# Designing a minibinder against the monooxygenase YcnE

The chemical problem at this site on YcnE, a putative monooxygenase from Bacillales, was its mixed surface. Aliphatic side chains and a phenylalanine lay beside asparagine, glutamine and glutamate, so a binder had to cover hydrocarbon while leaving the polar groups either solvated or hydrogen-bonded.

Target sequence: MIAIEAKLEVQPAKRTEFLEATKALVDGSRLEAGNVSYDLFQSTEDENVFMMIEKWEDQAAVETHNTSAHFGQFVAFAQTALAKPLDVQTFTV

Starting minibinder, 92 residues: SVRLTPEERRERDRLARELRRALRRYREDGSGAREIKDAIWAFYALLYRVVEDQPEATSLADEAERYVPGAIMGQGLRENSERILEIMERLQ

Folding the sequences together gives this model.
């Protein structure tokens, strides 16, 4: 099983639009056959800091996700909305 | 035909130099992955700003979408980055 932690630091002015964009991302990701879980969390200390916590059955499921339309569309949006590049860590569990 | 402003061209050239340097380090010893991802992120942001002013650039942005998300996730970093560098050189 593969776990992914993606930290998202959002420009304050873009937070509402970001939250709307993540609905499509989350919904699409949860429909993927290899997805175990896909959840967005907000920092209690900074409303503009988020963590996406993902679990995938195997590396092939992760690779399918990385090339999906819903993820690609989110990445295209995110460079206009994030204050910093997407920060991703991947773990085999 | 897509045309960059002088400022956009300077940014594209800087990002291409950064990506080439980081790729060289990555090939040599596996270092530089963060610098590769940062350059790609910045280039993708530049490309979409260009698309806003010149819809003709949409086909390049669609092509970049095939490689950018994987590279940002660290998947196929060398191969995806080489494809993105080719796209950067075509953005004039």
């Amino acid at each position: 099983m593969i776990a992914i932690e993606a930290k998202l630091e959002v420009q304050p002015a873009k937070r509402t639009e970001f939250l709307e964009a993540t609905k499509a991302l989350v919904d699409g990701s949860r429909l993927e056959a290899g997805n175990v879980s896909y959840d967005l969390f907000q920092s209690t200390e900074d409303e503009n800091v988020f963590m996406m916590i993902e679990k995938w059955e195997d590396q092939a499921a992760v690779e399918t996700h990385n090339t999906s339309a819903h993820f690609g569309q989110f990445v295209a949006f995110a460079q206009t909305a994030l204050a910093k590049p997407l920060d991703v860590q991947t773990f085999t569990v | 035909s897509v045309r960059l402003t002088p400022e956009e061209r300077r940014e594209r050239d800087r990002l291409a130099r950064e990506l080439r340097r980081a790729l060289r380090r990555y090939r040599e010893d596996g270092s530089g992955a963060r610098e590769i991802k940062d350059a790609i992120w910045a280039f993708y942001a530049l490309l979409y700003r260009v698309v806003e002013d010149q819809p003709e650039a949409t086909s390049l942005a669609d092509e970049a979408e095939r490689y950018v998300p994987g590279a940002i996730m660290g998947q196929g970093l060398r191969e995806n980055s080489e494809r993105i560098l080719e796209i950067m050189e075509r953005l004039q």

All structures and binding outcomes here came from computed models of the complex and the scoring of their interfaces, with nothing measured in the lab.

On helix 2 of the starting binder, W41 lay against target A78, Q79, L82, P85 and L86, while Y44, A45 and Y48 together covered target V75, A76 and Q79. On binder helix 3, E65 met target G72, P69 met target F71 and V75, I72 met target L86, and M73 reached target I4, N66, F71 and V88. In the following loop, binder Q75 touched target E63 and N66 and hydrogen-bonded to the latter.

A script chose the mutations, all of them in the binder. Each mutant was made from and compared with the best design at that point, called the parent.

## Mutant 1: M73D

M73D sharply reduced predicted binding. The helix 3 methionine had rested among target I4, N66, F71 and V88, and with aspartate the complex could not be modelled reliably. A short, charged side chain was probably costly to desolvate in this largely hydrophobic patch. The starting design remained the parent.

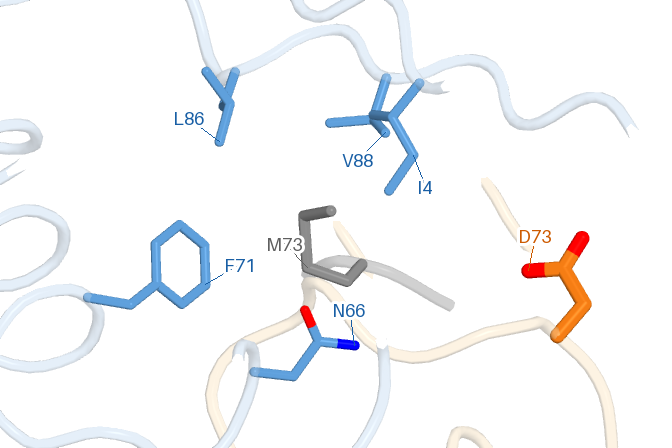
M73D laid onto the parent's pose, with the old side chain in gray, the new one in orange, and target I4, N66, F71, L86 and V88 in blue. These views use one predicted model apiece and draw its polar contacts as dashes; some don't hold up in repeat predictions, and the text doesn't count them.

## Mutant 2: D38N+Y44W

D38N+Y44W was far inferior by the score and was dropped. On helix 2, D38 had only grazed target P85, whereas Y44 had covered target V75 and A76. The mutant had no dependable binding geometry. The larger ring was the likelier culprit, but this pair alone could not separate the two effects.

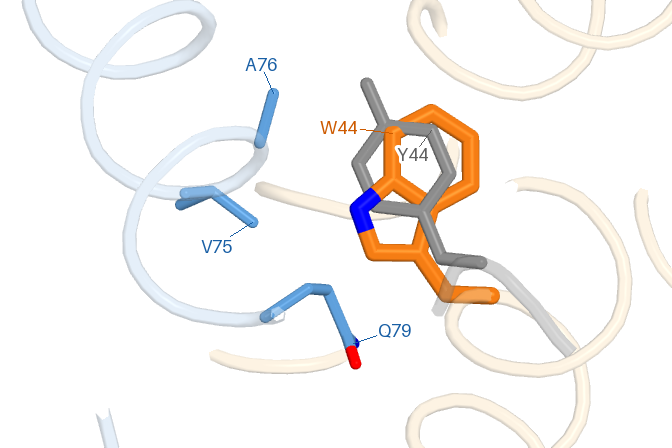
Y44W beside target V75, A76 and Q79.

## Mutant 3: A45S+E65S

A45S+E65S improved predicted binding and became the parent. On helix 2, alanine had simply rested against target Q79, whereas S45 hydrogen-bonded to it, with a backbone hydrogen bond as well. Binder Y44 also gained contact with Q79. On helix 3, E65 had touched target G72, but S65 had no lasting partner. A small hydroxyl plausibly suited the glutamine amide, although either mutation could have supplied the gain.

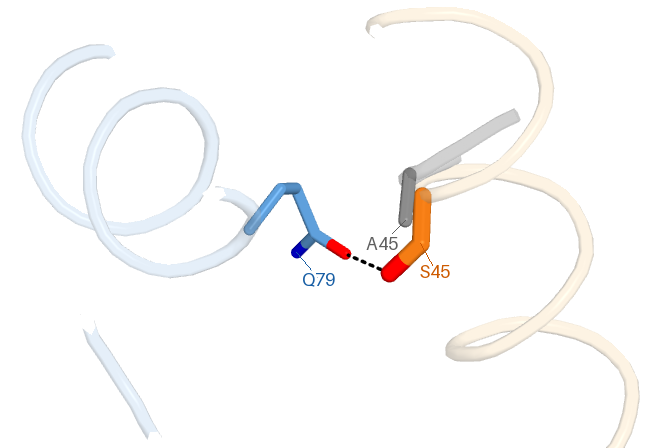
A45S beside target Q79.

## Mutant 4: Y48M+M73H

With Y48M+M73H, predicted affinity was much lower, and neither mutation was kept. Y48 on helix 2 had contacted target A76, and M73 had occupied the patch around target F71. The model could not place this mutant with any certainty. A polar, rigid imidazole may have been a poor substitute for flexible methionine, though losing the tyrosine ring could also have mattered.

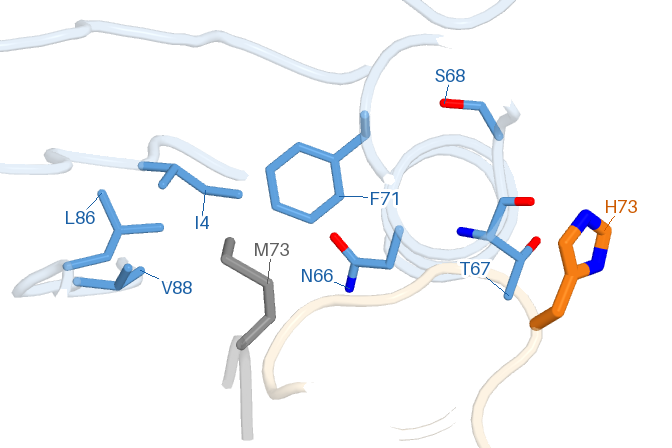
M73H laid onto the parent's pose near target I4, N66, F71, L86 and V88.

## Mutant 5: W41Q

W41Q was predicted to be very harmful and was discarded. The indole on helix 2 had spanned target A78 and Q79 in a helix and L82, P85 and L86 in the adjoining loop. Glutamine gave no credible complex, presumably because a narrow, polar side chain could not replace that broad nonpolar face.

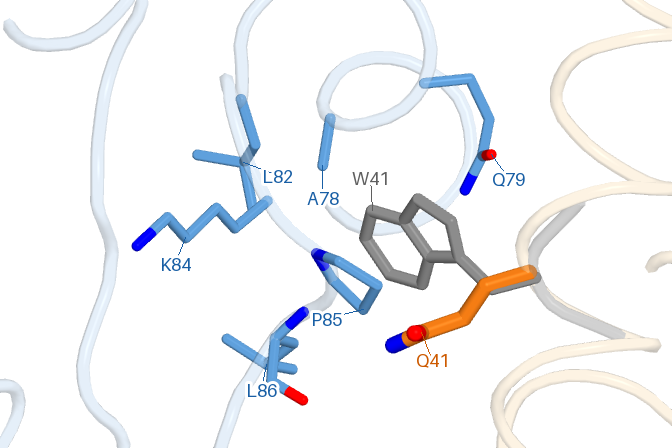
W41Q laid onto the parent's pose among target A78, Q79, L82, K84, P85 and L86.

## Mutant 6: Y44W

Y44W alone greatly lowered predicted affinity, so tyrosine stayed. In the parent it lay against target V75 and Q79, while the mutant's placement was unreliable. The fused ring was possibly too bulky for the space between binder helix 2 and the target helix. Here the mutation did its damage without D38N.

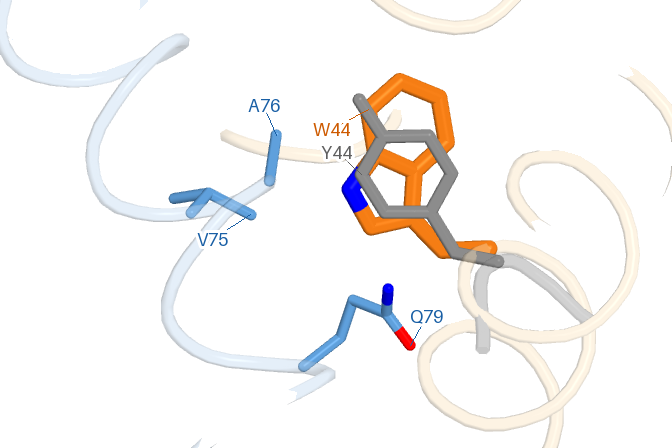
Y44W as a single mutation, with target V75, A76 and Q79.

## Mutant 7: M73F+Q75W

Predicted binding was strongly reduced by M73F+Q75W, and the parent stood. M73 had fitted against the target's hydrophobic patch, and loop residue Q75 had hydrogen-bonded to target N66. No trustworthy arrangement emerged for the mutant. Two rigid aromatics may have crowded this end of the interface, but their individual effects were unresolved.

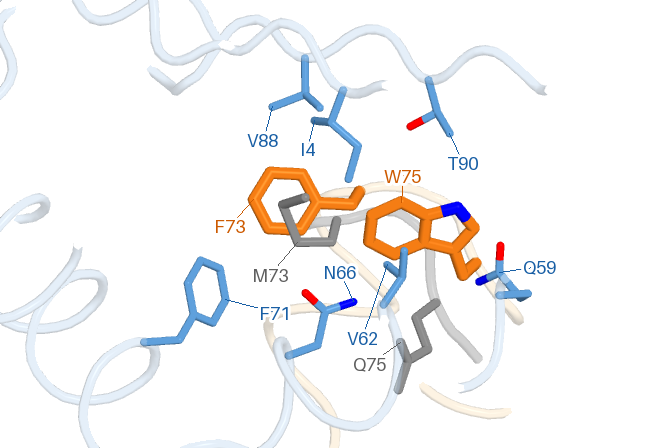
M73F+Q75W with target I4, Q59, V62, N66, F71, V88 and T90.

## Mutant 8: Y44A+G70N

Y44A+G70N was inferior by the score and was not retained. Y44 had packed against target V75 and Q79, but alanine only brushed Q79. On helix 3, N70 packed against and hydrogen-bonded to target N66, which glycine had scarcely reached.

Meanwhile, binder Q75 left target E63 and N66, instead touching target V62 and hydrogen-bonding to target Q59. The new bond at position 70 apparently did not make up for the missing ring, the shifted glutamine, or both.

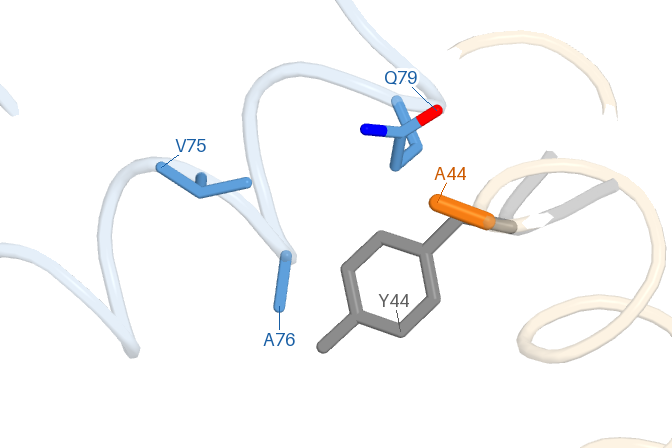
Y44A opposite target V75, A76 and Q79.

## Mutant 9: W41S+Q75F

W41S+Q75F had far lower predicted affinity and was set aside. It removed both the indole lying across the target's helix and loop and the amide bonded to target N66, leaving no well-defined complex. Given W41Q, the still smaller serine was a reasonable suspect, though phenylalanine may have contributed.

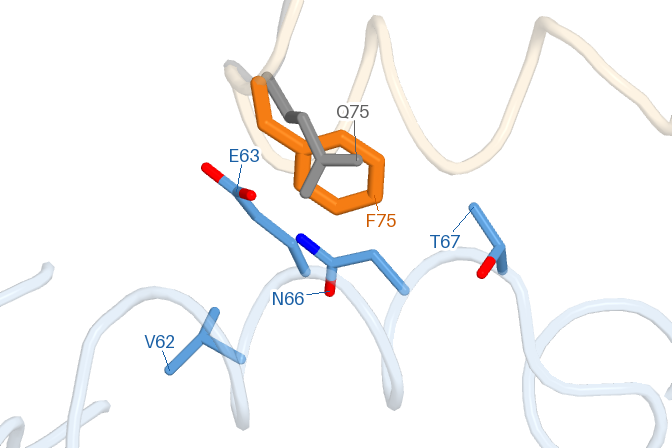
Q75F laid onto the parent's pose near target V62, E63, N66 and T67.

## Mutant 10: W41V+I72T

The pair W41V+I72T was predicted to be severely harmful and went no further. W41 on helix 2 and I72 on helix 3 had both contacted target L86. The mutant could not be docked convincingly. Valine is much smaller than tryptophan and threonine is more polar than isoleucine, so the pair probably stripped nonpolar cover from that leucine.

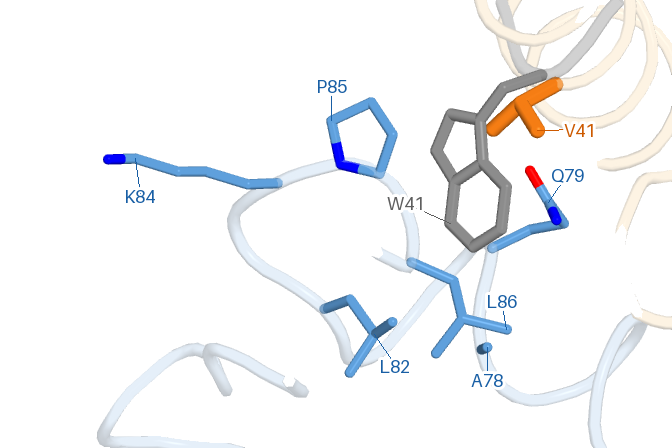
W41V laid onto the parent's pose with target A78, Q79, L82, K84, P85 and L86.

## Mutant 11: Q75R

Q75R left the binder far inferior by the score, and glutamine was kept. Q75 had touched target E63 and hydrogen-bonded to target N66. Arginine might have been expected to form a salt bridge with E63, yet no reliable complex appeared. The size and bonding pattern of the amide seemed to count for more than complementary charge.

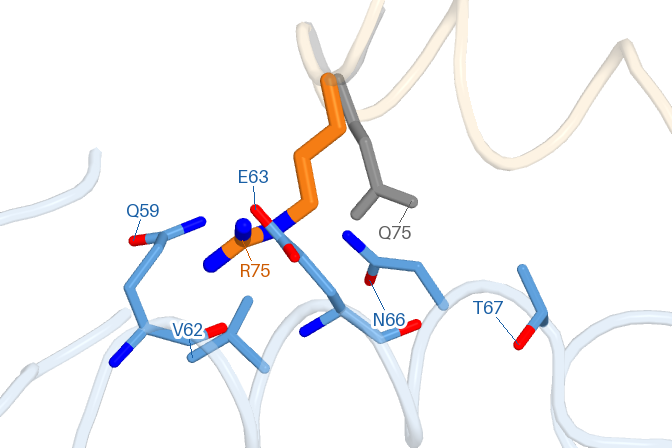
Q75R laid onto the parent's pose beside target Q59, V62, E63, N66 and T67.

## Mutant 12: Q75I

Predicted affinity was much lower with Q75I, which was rejected. Isoleucine's side chain could not reproduce the hydrogen bond to target N66, and its branching may have suited the binder loop poorly. The mutant's position on the target was too uncertain to check either idea.

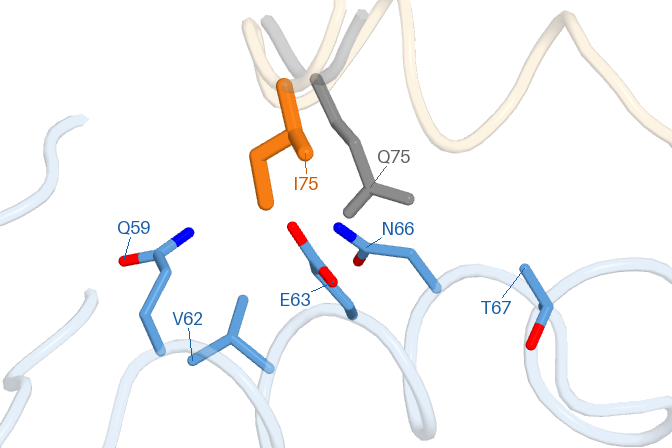
Q75I near target Q59, V62, E63, N66 and T67.

## Mutant 13: I72V

I72V reduced predicted binding, so isoleucine remained. I72 on helix 3 had packed against target L86, whereas valine only skimmed target L86 and V88. Both side chains are hydrophobic and branched, which suggested that the reach of one extra carbon made the difference.

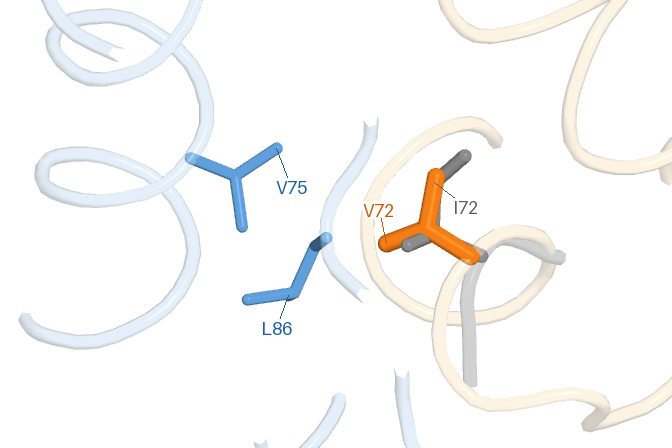
I72V with target V75 and L86.

## Mutant 14: G70L

G70L gave higher predicted affinity and joined A45S+E65S in the parent. Glycine on helix 3 had made only marginal contact with target N66, while leucine lay against both N66 and T67. Even polar residues offer surface for packing, and leucine also favors a helix more than glycine does, so either effect may have helped.

The gain came despite two losses: the backbone hydrogen bond between binder S45 and target Q79, and the packing of binder Q75 against target N66. Each pair still shared a hydrogen bond.

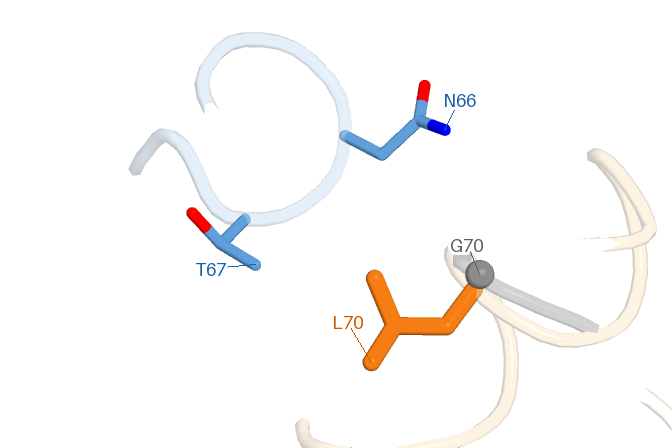
G70L beside target N66 and T67.

## Mutant 15: S45A+Q75F

Relative to the new parent, S45A+Q75F greatly reduced predicted binding and was dropped. It removed the hydroxyl bonded to target Q79 and the amide bonded to target N66, and the binding mode became uncertain. The starting design had accommodated A45, so Q75F was the stronger suspect, although it was not tested alone.

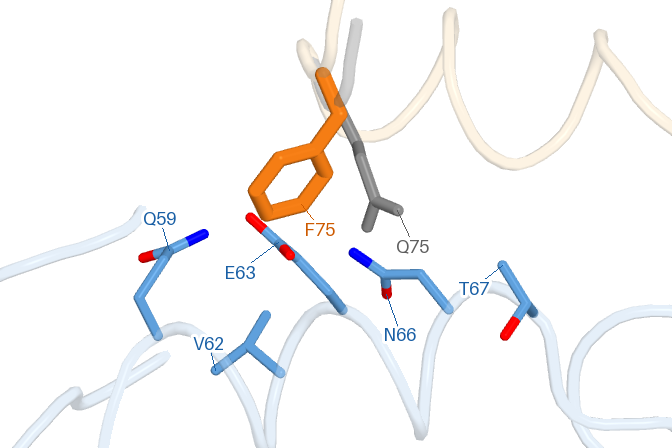
Q75F with target Q59, V62, E63, N66 and T67.

## Mutant 16: D38E

D38E left predicted binding essentially unchanged, and the parent kept aspartate. D38 on helix 2 had made glancing contact with target P85, and glutamate found no consistent partner. Lengthening a peripheral side chain while keeping its charge apparently mattered little.

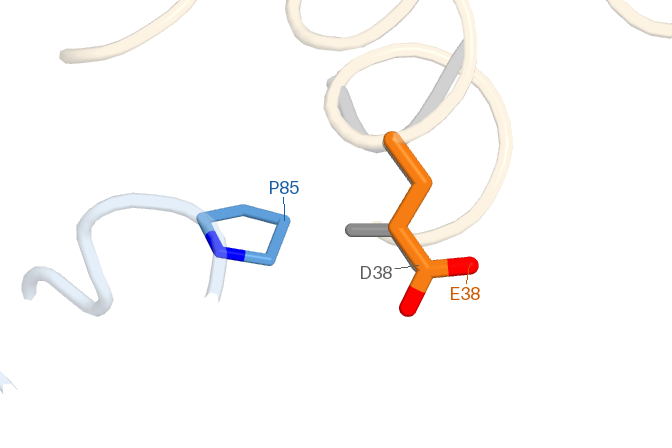
D38E near target P85.

## Mutant 17: W41H

By the score, W41H was far inferior, and tryptophan stayed. Histidine yielded no dependable model of the complex. Although aromatic, its ring is smaller and more polar than indole and probably could not cover the surface from target A78 to L86.

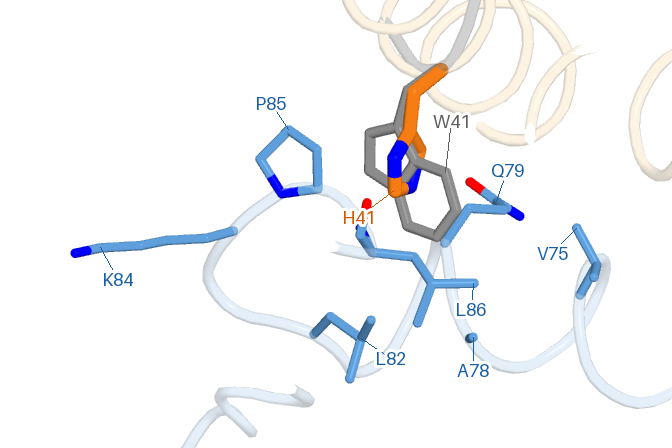
W41H laid onto the parent's pose among target V75, A78, Q79, L82, K84, P85 and L86.

## Mutant 18: Q75N

Q75N was predicted to be very harmful and was not adopted. Asparagine still hydrogen-bonded to target N66 but lost the contact with target E63, so keeping that bond was not sufficient. The shorter side chain may have strained the binder loop, but the contacts did not fully explain so large a loss.

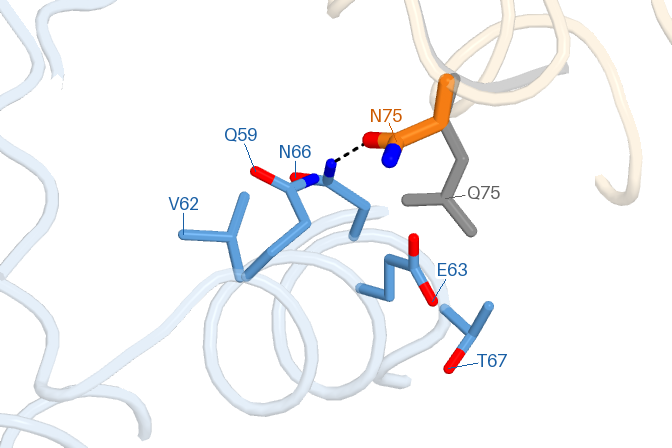
Q75N beside target Q59, V62, E63, N66 and T67.

## Mutant 19: S45D

S45D lowered predicted affinity, and serine was retained. S45 on helix 2 had hydrogen-bonded to target Q79, which aspartate hardly touched. A carboxylate cannot donate a hydrogen bond and is harder to desolvate than a hydroxyl, either of which could account for the result.

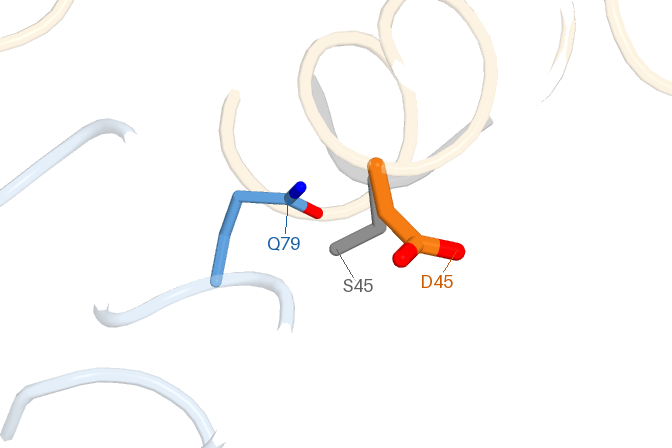
S45D opposite target Q79.

## The best design

The best design was A45S+E65S+G70L, which was far superior to the starting binder by the score and had a confidently predicted interface.

Final sequence: SVRLTPEERRERDRLARELRRALRRYREDGSGAREIKDAIWAFYSLLYRVVEDQPEATSLADEASRYVPLAIMGQGLRENSERILEIMERLQ

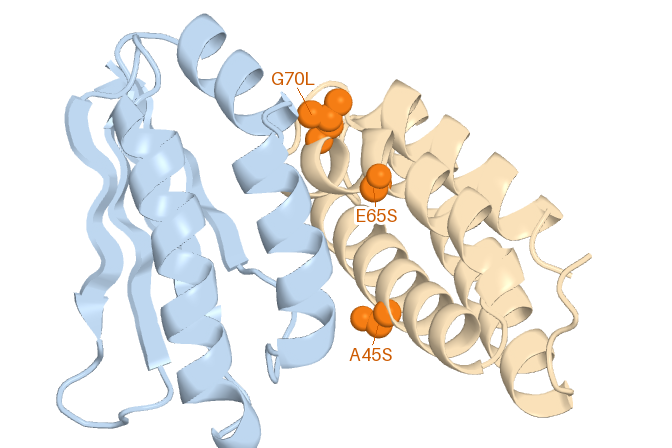
The whole final complex, with the target in pale blue, the binder in pale orange and the side chains that differ from the start as orange spheres.

## What this target wanted from a binder

The predictions favored a closely fitted hydrophobic core. It called for a broad indole at binder 41 across target A78, Q79, L82, P85 and L86, and the full reach of isoleucine at 72 against target L86. Flexible, nonpolar methionine suited position 73, among target I4, F71 and V88, although only aspartate was tried there alone. Binder Y44 covered target V75 and A76 in the final model, with Y48 against target Q79 and P69 against target F71 and V75. Y48 was never changed alone and P69 never at all, so their requirements remained open.

Around that core, the models preferred polar groups of a particular size. Glutamine at binder 75 reached both target E63 and N66, and every mutant replacing it fared much worse. Serine at 45 hydrogen-bonded to target Q79 and outperformed aspartate, though its original gain was never separated from E65S. Leucine at 70, against target N66 and T67, was the only mutation predicted to be helpful on its own.

The predictions argued against shrinking binder 41 or 72, enlarging 44 to tryptophan, placing aspartate at 45 or 73, and replacing Q75, even with another amide.